# Reading a nanobody interface on a bacterial kinase

The target is a bacterial kinase, or possibly one domain of it: MAVLHLMVGLPGSGKTTRAKALAAETGALRLTPDEWQNRLFSDDMHHPDHDRRHSEIEALMWEIATAFLGAGGDVILDFGFWTRAERASFARRAEAMGAQCRIHYEDIALDELERRVSARNATAAGGHFVIPLDNLRQWAKVFQPPDAEELSGRFTA

The starting binder is a nanobody of 119 residues: EVQLVESGGGLVQAGGSLRLSCAASGFAFRYANMGWYRQAPGKQRVVVASILKGGYTAYPDSVKGRFTISRDNAKNTVYLQMNSLKPEDTAVYYCAKATVTDYNIIIHWGQGTQVTVSS

Modelled complex:
Amino acid sequence: MAVLHLMVGLPGSGKTTRAKALAAETGALRLTPDEWQNRLFSDDMHHPDHDRRHSEIEALMWEIATAFLGAGGDVILDFGFWTRAERASFARRAEAMGAQCRIHYEDIALDELERRVSARNATAAGGHFVIPLDNLRQWAKVFQPPDAEELSGRFTA
Amino acid sequence: EVQLVESGGGLVQAGGSLRLSCAASGFAFRYANMGWYRQAPGKQRVVVASILKGGYTAYPDSVKGRFTISRDNAKNTVYLQMNSLKPEDTAVYYCAKATVTDYNIIIHWGQGTQVTVSS
């Protein structure tokens, strides 16, 4: 049974590093939208078309994911998945295809995330984005951590 | 420039209904996830409804069954239908749009509209 892996986490949580490690361990196809966004359009989240571009990349990635899952391969979606609504939407898609859906989330306290982000910002040498701590605190207010049902390894439709 | 303009707030008796509207501009609305948040005096701003670009909706238990979020992509407008209102629903209600990447997020808020529910 093919597995759809959803990577969940705030900036600074190590989400993409874990996604890369999971891909190496399982052979799963890892799809990280910001890698494609940066290659195709540079890193310009303020562009008036940003939401359209990001959404179209995710839609294309889902078409690829569907083909790979249908062939029996595992897929990792490194999409952020900050709300339960987003995670539930993809769990339903996996179920419709007969695939399992697994959430990957590390529960890191906000003050530890702030420490990690501060250290990363302090050592940035060109090419890394600085994550303002006030933005991280705003993101924590909108982030909906996965609940026990989600973390049990299966969603019910 | 992202602009969000809420309307439809006001004073209503307990048990009553209100419909909030949020007119959006400055971004490709049909591709954005949208939400309604509220903030009571002295409390944190908390989500009360979310709607994804594909139409999927979610609500916390405190309002589930009473509040309904909807969107009209042709009018670039998101709505919040609030039924069976309680005094505890008294708050400033904000429309929200998030622009996200793996590395950063910007939350765009409207100016808010006051909802007051009297007993």

The site combines a polar helical stretch of the target, including Asp51, Ser55 and Glu58, with hydrophobic residues such as Met45, Trp82, Trp139 and Val142. The nanobody meets it with its three loops, CDR1 to CDR3, and some framework. Numbering is sequential along each chain and follows no antibody scheme.

All structures and outcomes here are computed, not measured. Each trial edits the template, the best binder so far, and is compared with it.

## CDR3 and CDR1

What happens when Lys97 goes to Ser and Thr101 to Tyr?

Prediction: The pair is computed to be unfavorable. In the template, Lys97 forms a salt bridge with target Asp51 and Thr101 rests on target Met45. The edited binder cannot be placed reliably, and this trial does not separate the two effects.

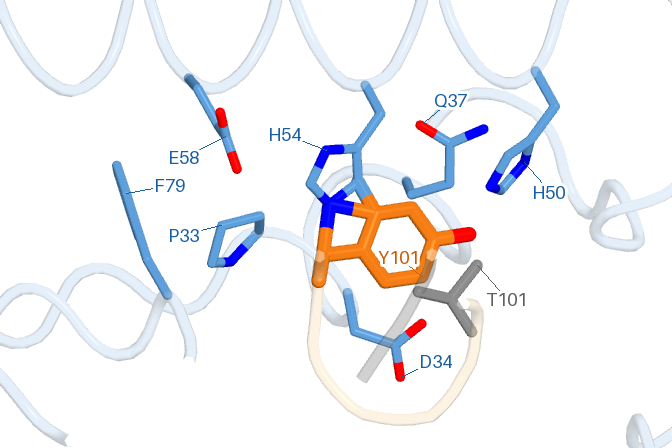
Thr101 to Tyr, with the old side chain gray, the new one orange, and target residues including Asp34, His50 and His54 blue. Each close-up shows one of several predicted models, with close polar atoms joined by dashes; a bond that most other predictions lack is treated as absent in the text.

What does trimming Ile105 to Val do?

Prediction: It is expected to enhance affinity, and Val105 joins the template. Ile105 lies against target Trp82 and Trp139, with a backbone hydrogen bond to the latter, whereas Val105 touches target Asn135. The pose shifts, bringing binder Asn33 and Leu52 onto target Trp139, so the benefit may come from reseating the whole nanobody.

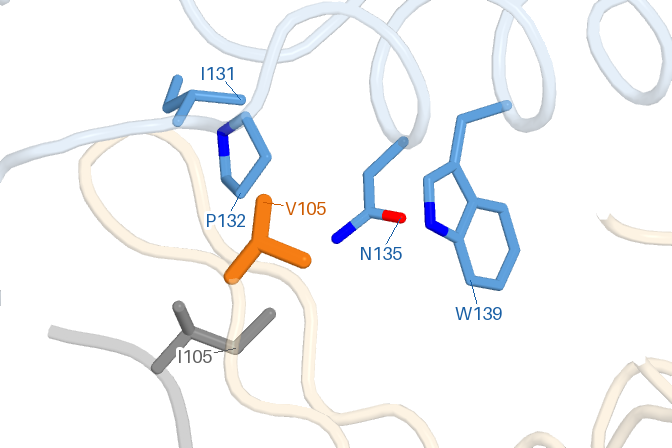
Ile105 to Val near target Asn135 and Trp139, with the old binder overlaid on the new pose.

How does Phe27 to Met fare in CDR1?

Prediction: Reduced affinity is expected. Phe27 sits against target Pro48, while Met finds no stable partner and the pose moves. A flat aromatic ring probably suits the proline better than a flexible chain does.

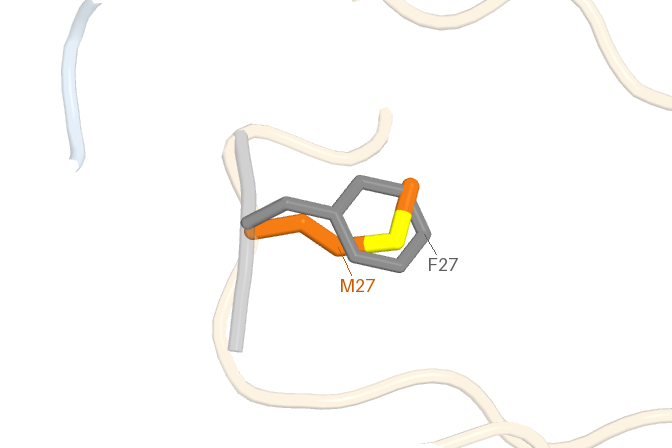
Phe27 to Met, with the old binder overlaid on the new pose.

And Tyr31 to His, in the same loop?

Prediction: This edit is computed to be strongly unfavorable. Tyr31 spans target Asp51, Arg52 and Ser55, and with His no dependable pose emerges. The smaller ring may cover too little of that helix.

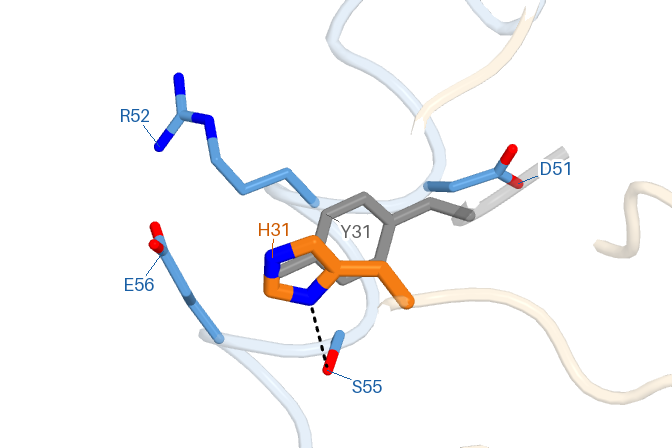
Tyr31 to His beside target Asp51, Arg52 and Ser55.

Back in CDR3, what comes of Thr101 to Trp?

Prediction: Affinity is expected to drop sharply. Thr101 touches target Met45, but the Trp variant has no trustworthy placement. The large indole plausibly lacks room.

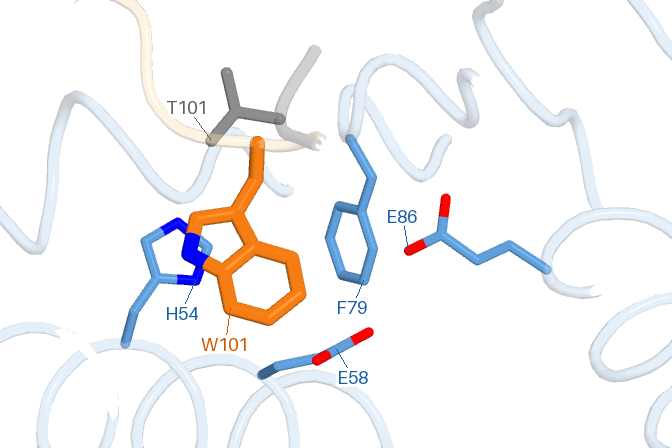
Thr101 to Trp near target His54, Glu58 and Phe79, with the old binder overlaid on the new pose.

## CDR2 and CDR3

What if Lys53 in CDR2 goes to Ala?

Prediction: The computed effect is very unfavorable. Lys53 donates a hydrogen bond to target Ser55, which Ala cannot do. That loss may be why the pose becomes uncertain.

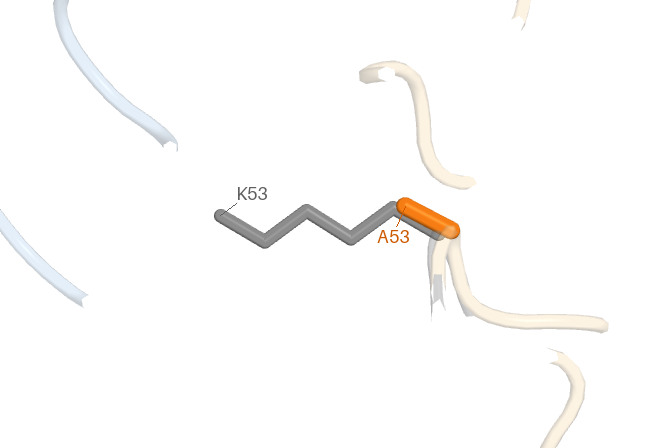
Lys53 to Ala, with the old binder overlaid on the new pose.

How does CDR3 respond to Tyr103 to Arg?

Prediction: Expected affinity is about unchanged, and the template keeps Tyr. Both residues lean on target Phe129. Arg trades packing against target Asp34 for backbone hydrogen bonds with target Asp34 and Arg120, apparently an even exchange.

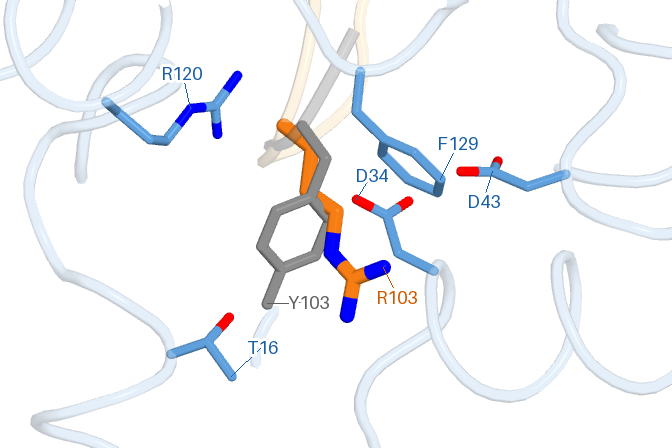
Tyr103 to Arg among target Asp34, Arg120 and Phe129.

What about Lys53 to Arg together with Thr99 to Ser?

Prediction: The combination is computed to be favorable, and both edits enter the template. Arg53 keeps the hydrogen bond to target Ser55 and adds a salt bridge with target Glu58, while Ser99 gives up the contacts Thr makes with target Met45 and His50. As the pose shifts, framework Tyr37 and Arg45 gain hydrogen bonds to target Trp139 and Asn135, respectively. Arginine's broad charged tip is well suited to two partners, but neither edit can be credited alone.

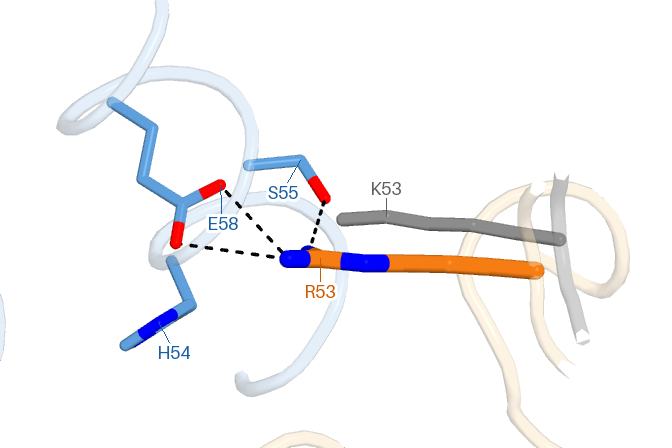
Lys53 to Arg facing target His54, Ser55 and Glu58.

What follows from Ile106 to Leu in CDR3?

Prediction: A large reduction in affinity is expected. Ile106 only grazes target Phe129, whereas Leu settles on target Met45 and His46. However, the binder moves and loses both new framework hydrogen bonds, which may outweigh the local gain.

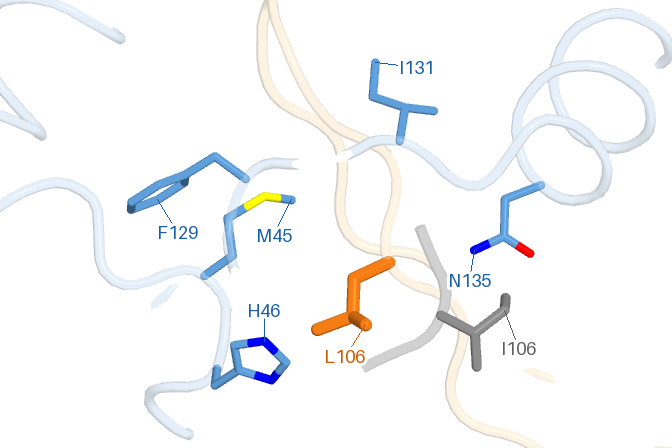
Ile106 to Leu near target Met45, His46 and Phe129.

## The surface around target Trp139 and Val142

How does Ser50 to Asp play out in CDR2?

Prediction: It is computed to be highly unfavorable. Ser50 lies against target Trp139, while Asp holds no lasting contact. A carboxylate is probably costly to bury beside that ring, and the shifted pose also puts binder Asp102 near the like charge of target Asp34.

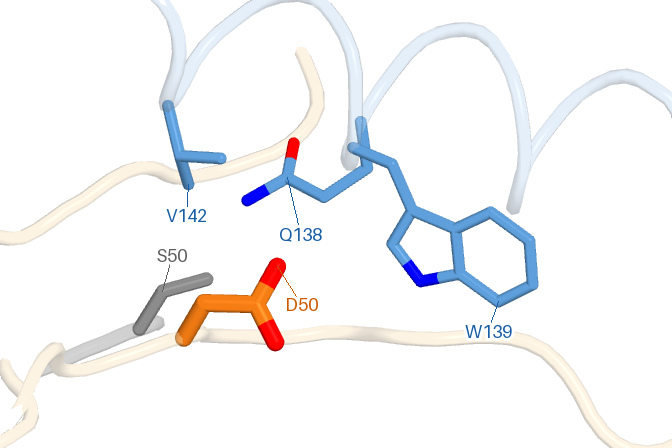
Ser50 to Asp beside target Gln138, Trp139 and Val142.

What results from pairing Ala58 to Trp with Val105 to Arg?

Prediction: Together they are expected to reduce affinity greatly. In CDR2, position 58 leaves target Val142 for target Arg84 and Ala85. Position 105 goes from brushing target Met45 and His128 to a backbone hydrogen bond with target Trp139. The binder adopts a different pose, and either edit could be responsible.

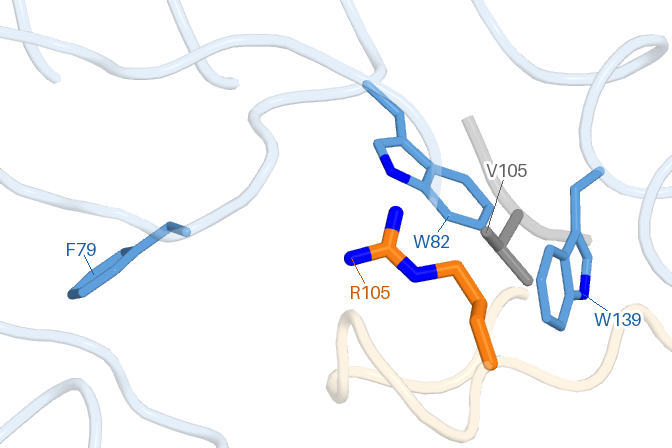
Val105 to Arg near target Phe79, Trp82 and Trp139, with the old binder overlaid on the new pose.

And Ala58 to Thr on its own?

Prediction: This is computed to be strongly unfavorable. Thr still touches target Val142, but framework Val46 and Val47 lose contact with target Asn135 and Trp139, respectively. Even modest extra bulk may hold this face away from the target.

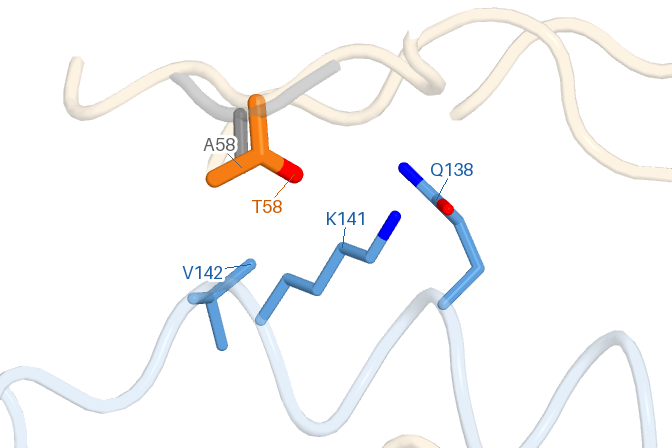
Ala58 to Thr next to target Gln138, Lys141 and Val142.

What if Leu52 to Ile accompanies Ala58 to Thr?

Prediction: Expected affinity falls steeply. The template rests Leu52 on target Trp82 and Ala58 on target Val142, while the variant yields no reliable pose. Since Thr58 is already costly alone, the part played by Ile52 is unclear.

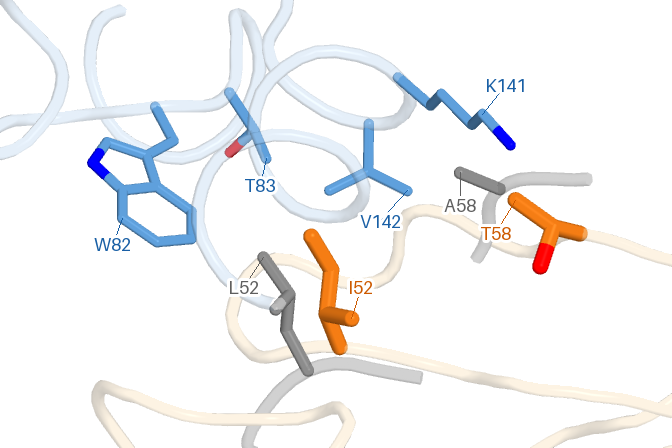
Leu52 to Ile and Ala58 to Thr near target Trp82 and Val142.

## The middle of CDR3

What do Asp102 to Arg and Ile106 to Glu do together?

Prediction: The pair is computed to be very unfavorable. Asp102 touches target Pro11 and Ile106 skims target Phe129. The edited binder's placement is uncertain, so the contacts do not reveal which change in charge matters.

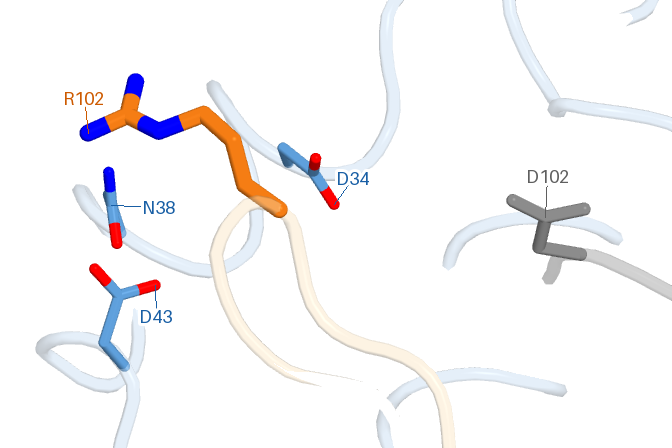
Asp102 to Arg near target Asp34, Asn38 and Asp43, with the old binder overlaid on the new pose.

How does Thr101 to Tyr fare by itself?

Prediction: It is expected to reduce affinity severely. Thr101 now sits against target His54, and the Tyr variant finds no convincing pose. As with Trp earlier, a bulky ring seems not to fit.

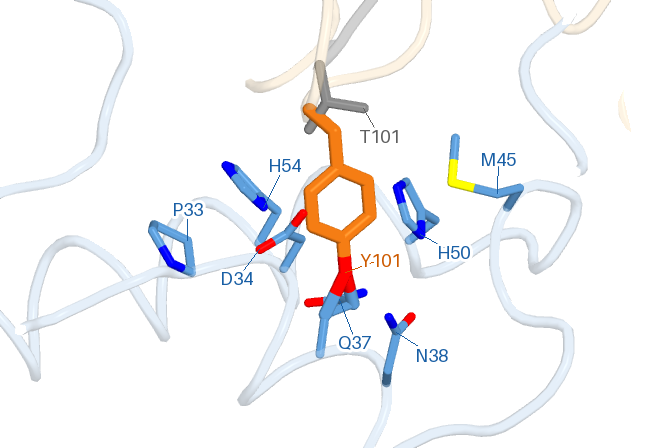
Thr101 to Tyr among target Met45, His50 and His54.

What is the effect of Asn104 to Arg?

Prediction: Affinity is expected to be greatly enhanced, and Arg104 joins the template. Asn touches target Ile131, whereas Arg lies along target Leu10 and Trp139 and hydrogen bonds to the backbone of target Pro11. Its long stem and polar tip appear to suit this mixed surface, outweighing contacts lost by binder Val46 and Ser50.

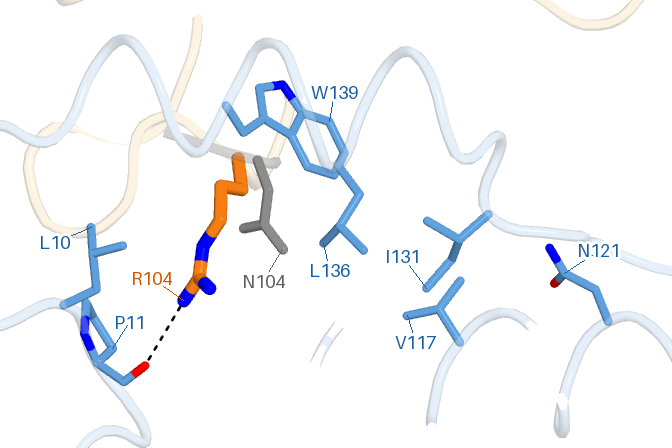
Asn104 to Arg among target Leu10, Pro11, Ile131 and Trp139.

## The whole interface

The best design overall carries Lys53 to Arg, Thr99 to Ser, Asn104 to Arg and Ile105 to Val: EVQLVESGGGLVQAGGSLRLSCAASGFAFRYANMGWYRQAPGKQRVVVASILRGGYTAYPDSVKGRFTISRDNAKNTVYLQMNSLKPEDTAVYYCAKASVTDYRVIIHWGQGTQVTVSS

Its interface is modelled with confidence and computed to be far more favorable than the starting one.

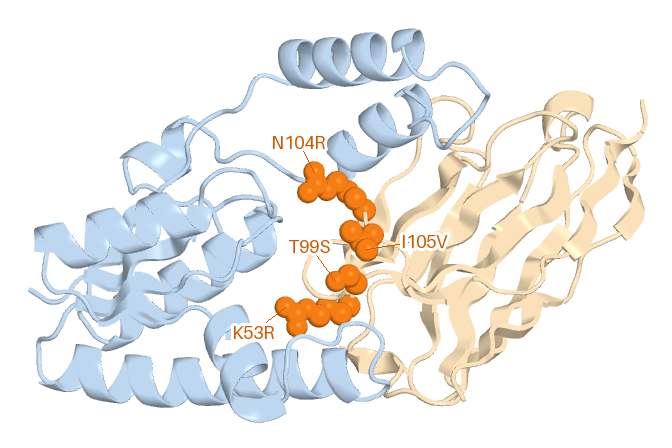
The final complex, with the target pale blue, the binder pale orange and the changed side chains as orange spheres.

Around the target's polar helix, the predictions favor aromatic Phe27 and Tyr31 on the binder, and a long, positive hydrogen bond donor at position 53. Binder Lys97 retains its salt bridge with target Asp51, though it is never tested alone.

On the hydrophobic side, they favor Arg104, which combines packing with a bond to the target backbone. Binder Leu52 and Tyr103 cover target Trp82 and Val142, while the framework engages target Asn135 and Trp139. Compact Ser50, Ala58, Thr101 and Val105 seem to permit this fit.

The predictions argue against large rings at binder position 101, Asp at 50, added bulk at 58 and Leu at 106. On this target, a new local contact may be worth little if it unseats the framework.